Side-chain swaps in a nanobody against a Sphingomonas protein

The target is a surface-adhesin protein E-like domain-containing protein from an unclassified Sphingomonas.

Target sequence: MLMVAQDDNPWRKVATADTGAIWSVRANDLANEGEMNPVFWATADYSADRTVRVRSSKRRFAIDCAAATYQVLANIDYDPQGNVVDSTNEAANRYRHRPIAPETIGEELAKAACPTGKYGG

Starting nanobody, numbered sequentially along the chain: EVQLVESGGGLVQPGGSLRLSCTTSTSFFDLLVMGWYRQAPGKQRELVASIFIGGGTEYADSMKGRFTISRDNARNTVFLEMNNLTTEDTAVYYCNAIPDPVYFPSGTYWGQGTQVTVSS

Folding the sequences together gives this model.
Amino acid sequence: MLMVAQDDNPWRKVATADTGAIWSVRANDLANEGEMNPVFWATADYSADRTVRVRSSKRRFAIDCAAATYQVLANIDYDPQGNVVDSTNEAANRYRHRPIAPETIGEELAKAACPTGKYGG
Amino acid sequence: EVQLVESGGGLVQPGGSLRLSCTTSTSFFDLLVMGWYRQAPGKQRELVASIFIGGGTEYADSMKGRFTISRDNARNTVFLEMNNLTTEDTAVYYCNAIPDPVYFPSGTYWGQGTQVTVSS
Repeated sequence: MLMVAQDDNPWRKVATADTGAIWSVRANDLANEGEMNPVFWATADYSADRTVRVRSSKRRFAIDCAAATYQVLANIDYDPQGNVVDSTNEAANRYRHRPIAPETIGEELAKAACPTGKYGG
Repeated sequence: EVQLVESGGGLVQPGGSLRLSCTTSTSFFDLLVMGWYRQAPGKQRELVASIFIGGGTEYADSMKGRFTISRDNARNTVFLEMNNLTTEDTAVYYCNAIPDPVYFPSGTYWGQGTQVTVSS
């Protein structure tokens, strides 16, 4: 039996940055809609963002919805040919739990990942 | 705010070399994508090189092999080593900082520029 591969873990758009970058989350990472500590992959597509030279990024986030904090666990940047041009292995000290700040992509990701109306309290 | 101070520009003969520096006074330098841009008279500002938070680099095609960007996070400084310069490299060179948009709402910071003149 074929898996429904296209729907297994599709990317779902959640934000467009003011600079034009399109941010998406991996849908099945967020399948538990009641989860208060989601861990998930997100991507950014920078093809319309003239302030950024890489084509795309993948980032792995852990959000504490009650505390309104998050941690970036990984970041990988890609060129248009799909080669890795930068990567970070986010050790706890560099990307420790940070508050979700207003008017950031972090805030938009929290709105998408946390149960409706539940981050920050 | 992020203030960027460039130095190291000047007059150099063709074939010569220069090293540009850009120092910032922020406590979050290691969360900035740093870059160098240049603008020749009558032309649009163009990317020269970027250095990302993890140390990866990107160069405009015309600069590959001649220019090297590097960063020293302990000293809040980004460098541009420019070798084998030609008169076509004459421009004002600008330091640029882009905070990671996951962490910060601000878009872009620019220095005031440093003149590089390649002339016999």

All structures and binding outcomes here are computed predictions, and none has been measured.

The first candidate carries the binder swaps F52->Y and Y103->F. In CDR2, F52 rests on target V54 and D86, while Y103 in CDR3 lies against target Y70, V72 and R98. As a result of the pair, predicted affinity is gained, and this design becomes the reference, the base for further swaps. Y52 adds target V85 to its contacts and F103 adds target Y95. Broader packing may explain the gain, though neither swap can be credited alone.

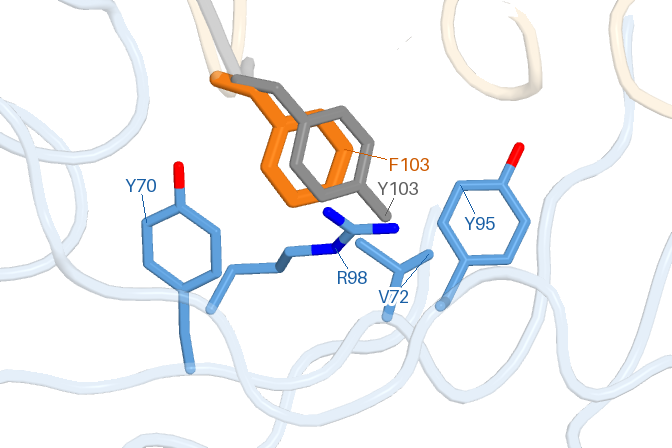
Binder swap Y103->F, with the old side chain gray, the new one orange, and target Y70, V72, Y95 and R98 blue. Each close-up shows one of several predicted models, with close polar atoms joined by dashes; only those that persist from model to model count as bonds in the text.

The next candidate combines G54->N and T108->G. The backbone of G54 hydrogen-bonds to target D86, and T108 has no steady partner. The outcome is a large loss of predicted binding, so the reference stands. The nanobody can no longer be placed reliably on the target. Position 54 may need glycine's small size or flexibility, but the two effects are not separated.

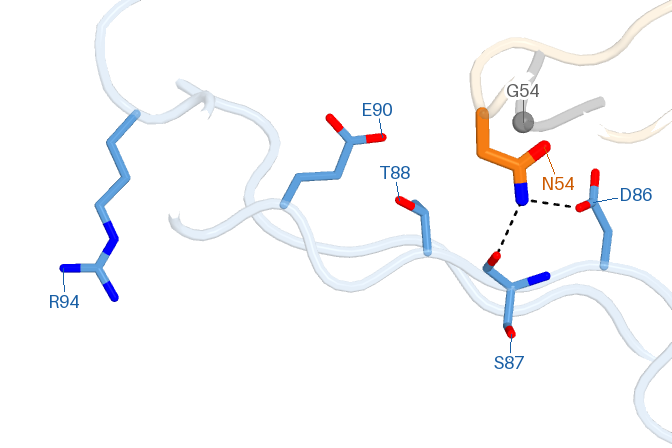
Binder swap G54->N beside target D86, S87 and T88.

Y52->E and V102->G come together. Y52 touches target V54, V85 and D86. V102 sits among target W23, R59, F61, Y70 and I105, its backbone bonded to target Y70 and G106. Taken as a pair, the swaps appear to disfavor modelled binding strongly and are dropped. No dependable bound arrangement emerges. Glycine would plausibly empty a largely hydrophobic pocket, while glutamate would bring negative charge near target D86.

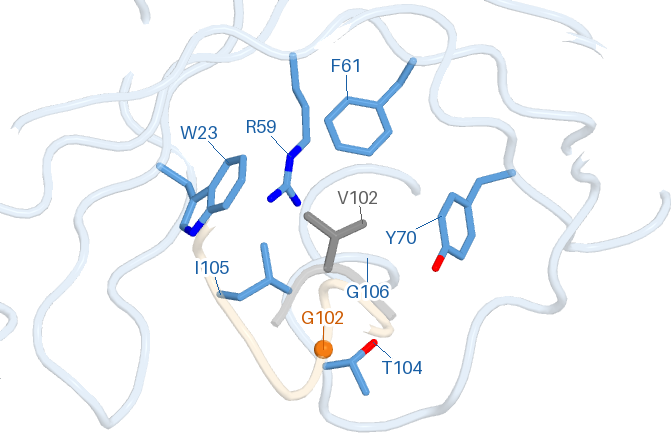
Binder swap V102->G among target W23, R59, F61, Y70 and I105.

Another candidate pairs Y52->F with E58->S, changing two residues that both touch target V85. As a result, predicted affinity is neither gained nor lost, and the reference is unchanged. F52 keeps the tyrosine's partners, S58 has no steady contact, and binder I98 reaches target T51. The hydroxyl at 52 and the glutamate at 58 both seem dispensable in this setting.

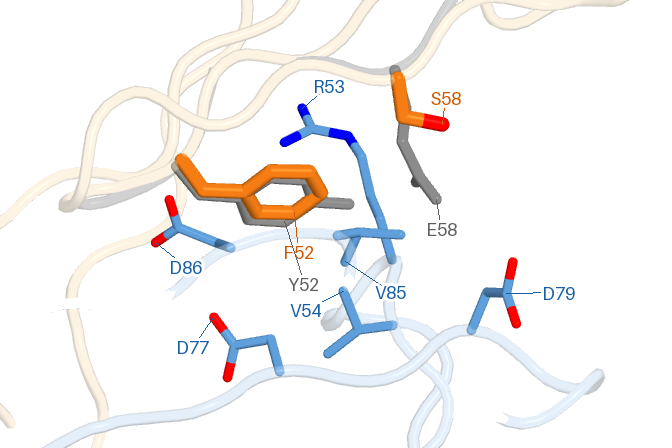
Binder swaps Y52->F and E58->S near target R53, V54, V85 and D86.

Y52->F is then combined with E58->D, on the same patch around target V85. The outcome is no real change in computed binding, and neither swap is kept. D58 forms a salt bridge with target R53, as does binder D30 with target R94, but positions 52 and 58 leave target V85 and binder L31 leaves target R98. The new charge pairs may simply offset the lost packing.

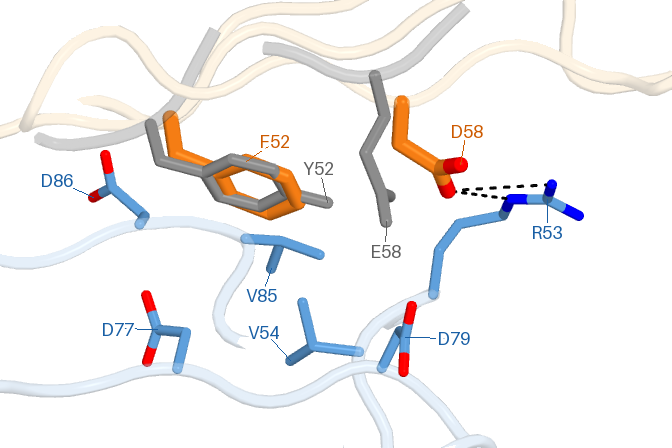
Binder swaps Y52->F and E58->D near target R53, V54, V85 and D86.

I53->Y and F104->L follow. I53 bonds through its backbone to target R94, and F104 only grazes target T104. Taken together, the swaps appear to favor predicted binding, and both enter the reference. The backbone of Y53 bonds to target D86 instead, L104 remains marginal, and binder P105 loses contact with target T104. CDR2 may sit better against the target strand bearing D86, although the leucine could also contribute.

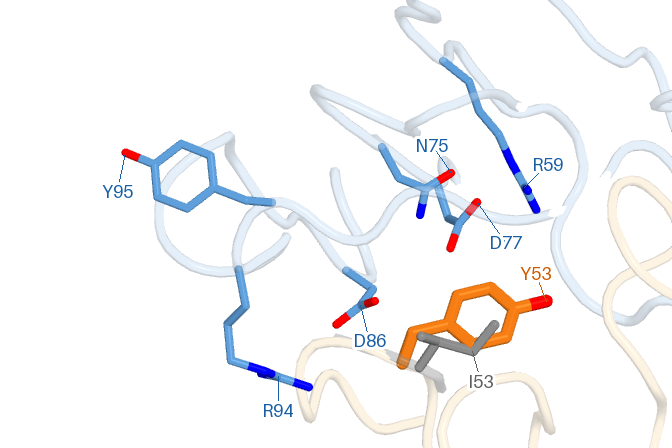
Binder swap I53->Y with target D86, R94 and Y95.

V102->D changes the valine lodged among target W23, R59, F61 and Y70. As a result, much predicted affinity is lost, and valine stays. No reliable complex is found. The likely cause is the cost of burying a carboxylate among aromatic rings, which nearby target R59 apparently cannot repay. A need for nonpolar bulk would also fit the earlier glycine candidate.

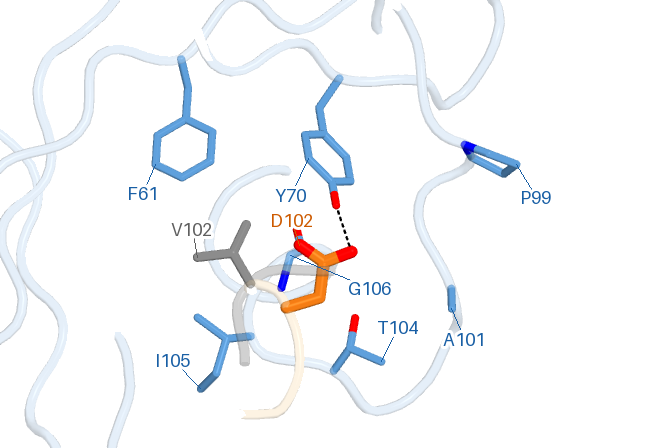
Binder swap V102->D with target F61, Y70, I105 and G106.

P101->T alters the neighboring residue, which shares a backbone-to-backbone hydrogen bond with target I105. The outcome is essentially unchanged predicted binding, and the reference keeps proline. Threonine makes the same bond, probably because this main-chain contact does not depend on the proline ring.

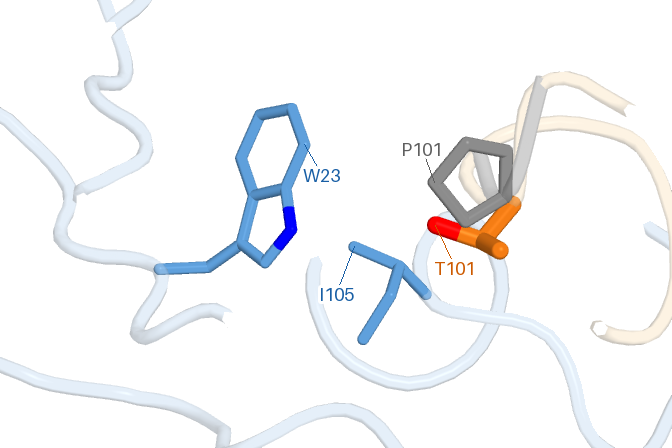
Binder swap P101->T beside target W23 and I105.

The next candidate carries G55->Y and L104->M. The G55 backbone bonds to target D86, while L104 brushes target T104. In combination, the swaps appear to disfavor computed binding and are set aside. Both contacts persist, but binder V102 no longer touches target R59. A small shift in the pocket is possible, though the contacts do not show which swap is responsible.

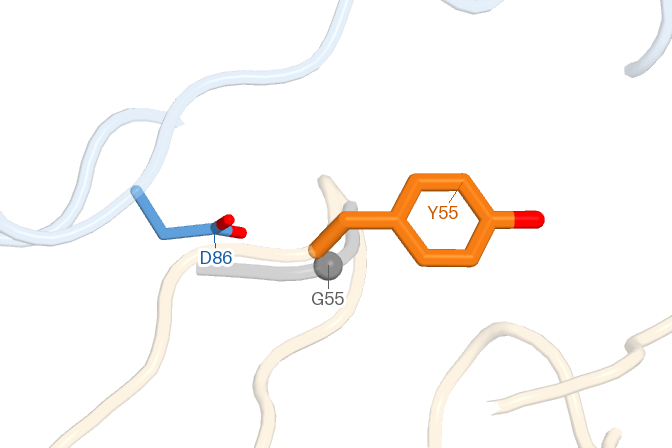
Binder swap G55->Y beside target D86.

L31->F and G54->D change a CDR1 residue resting on target R98 and a glycine bonded to target D86. As a result, predicted affinity falls sharply, and the reference holds. F31 still meets target R98, but D54 loses the backbone bond and presses its negative charge against target D86. Binder Y52 also slips off target V54 and V85. Repulsion probably adds to the cost of replacing glycine, although the aspartate is not tested alone.

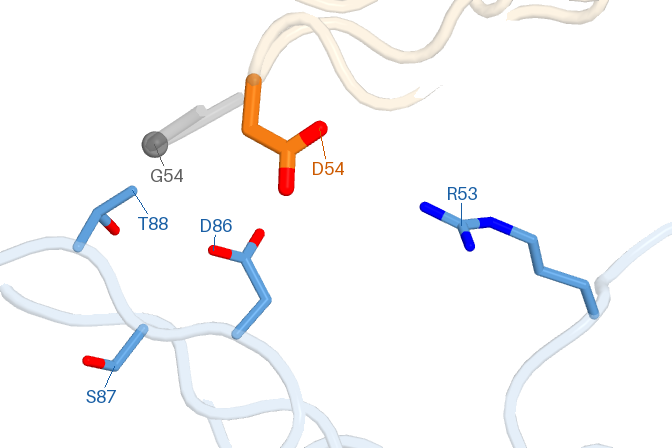
Binder swap G54->D with target D86, S87 and T88.

F103->Y restores the hydroxyl on the ring lying against target Y70, V72 and R98. The outcome is a loss of predicted binding, so phenylalanine remains. Tyrosine keeps those partners, while binder Y53 loses its bond to target D86. The hydroxyl may be poorly accommodated on this partly nonpolar surface, which suggests that its removal helps the first candidate.

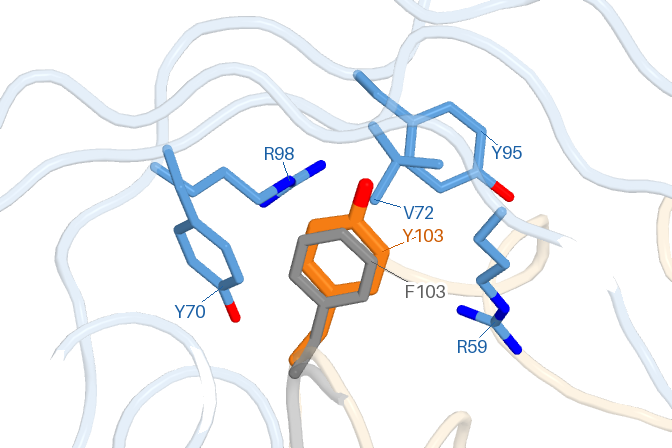
Binder swap F103->Y against target Y70, V72 and R98.

S50->Q lengthens a CDR2 residue that scarcely reaches target R53. Taken on its own, the swap appears to favor modelled binding, and it joins the reference. Q50 hydrogen-bonds to the backbone of target T51 and R53 and lies against target V52. Binder Y52 gains bonds to the backbone of target R53 and V54, and binder S106 meets target D18. Glutamine probably spans a gap that serine cannot, bringing its amide to the target loop.

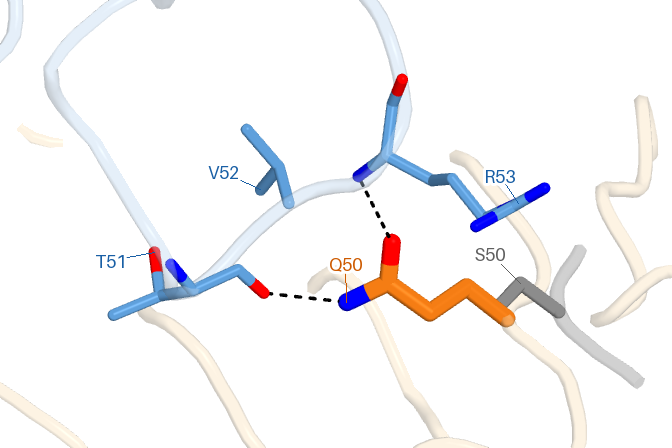
Binder swap S50->Q beside target T51, V52 and R53.

F103->L replaces the ring contacting target Y70, V72 and R98 with a smaller, branched side chain. As a result, predicted affinity is lost, and the swap is dropped. Leucine no longer reaches target V72, although binder S106 gains a hydrogen bond to target D18. Together with the tyrosine result, this suggests that the site prefers a full nonpolar ring.

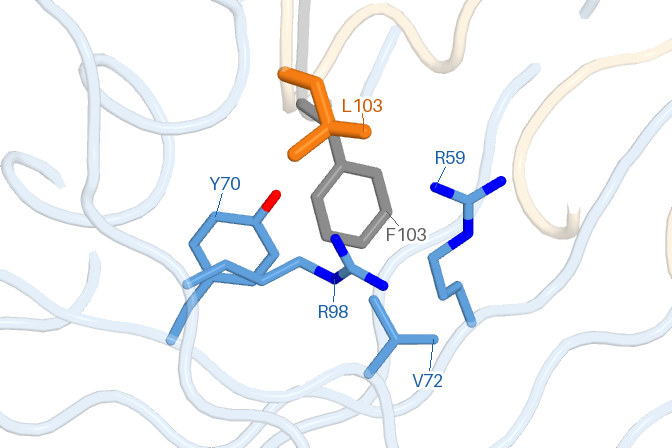
Binder swap F103->L against target Y70, V72 and R98.

Y52->N is paired with D100->S. Y52 bonds to the target backbone at R53 and V54 and covers target V54, V85 and D86, while D100 forms a salt bridge with target R59. The outcome is a large loss of computed binding, leaving the reference as it is. The binder has no trustworthy placement. Removal of the ring, the charge pair or both could account for this.

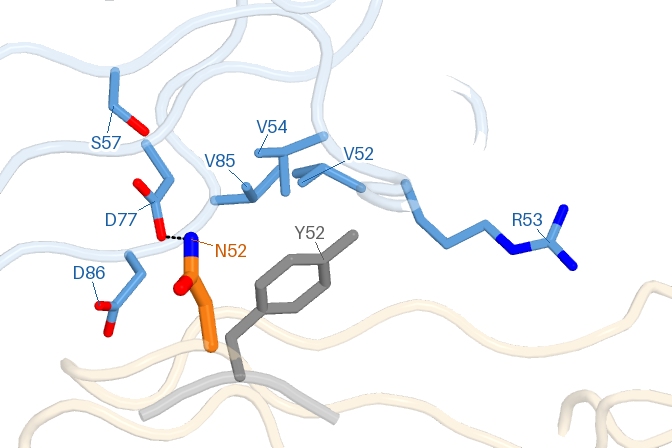
Binder swap Y52->N with target R53, V54, V85 and D86.

G54->L and G55->M add side chains to two glycines whose backbones bond to target D86. Taken together, they appear to disfavor predicted binding strongly and are not kept. L54 retains its bond and touches target T88, but M55 hardly meets target D86, and binder Y52 loses target V85 and D86. Added bulk or reduced flexibility probably displaces CDR2, consistent with the losses in every candidate that replaces either glycine.

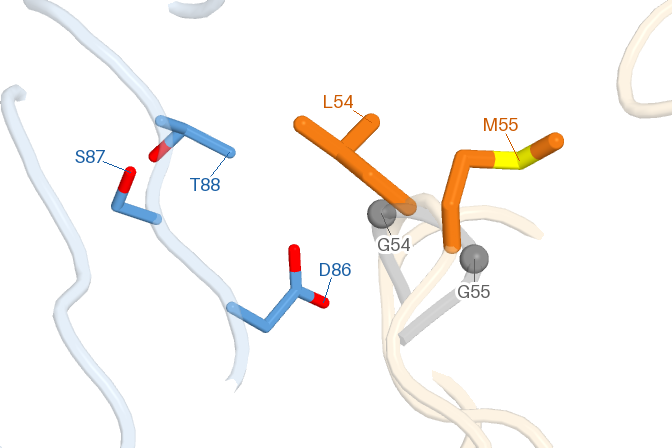
Binder swaps G54->L and G55->M beside target D86, S87 and T88.

The best design overall is the reference carrying S50->Q, F52->Y, I53->Y, Y103->F and F104->L. Its predicted binding is far better than that of the starting nanobody, and its interface is modelled with moderate confidence.

Final sequence: EVQLVESGGGLVQPGGSLRLSCTTSTSFFDLLVMGWYRQAPGKQRELVAQIYYGGGTEYADSMKGRFTISRDNARNTVFLEMNNLTTEDTAVYYCNAIPDPVFLPSGTYWGQGTQVTVSS

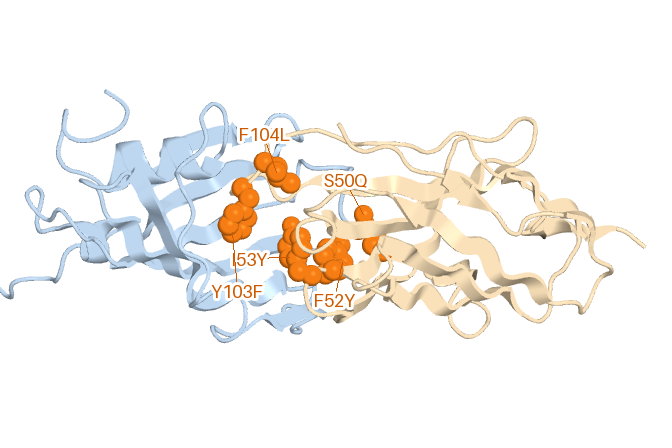
The whole final complex, with the target pale blue, the binder pale orange and the side chains that differ from the start as orange spheres.

The predictions favor a binder that grips this target through CDR3 and CDR2. In CDR3, they favor valine at 102 for the pocket formed by target W23, R59, F61, Y70 and I105, and phenylalanine over tyrosine or leucine at 103. Aspartate at 100 pairs with target R59 and seems worth keeping, though its contribution is not isolated. Position 101 accepts proline or threonine.

In CDR2, they favor glutamine at 50 to reach the target backbone at T51 and R53, an aromatic ring at 52 over target V54, V85 and D86, and glycines at 54 and 55 to present backbone to target D86. Tyrosine at 53 and leucine at 104 are supported only as a pair, and position 58 appears tolerant. The predictions argue against burying a negative charge at 102 and, on the evidence of paired swaps, against glycine at 102, nonaromatic polar residues at 52, and added side chains at 54 or 55.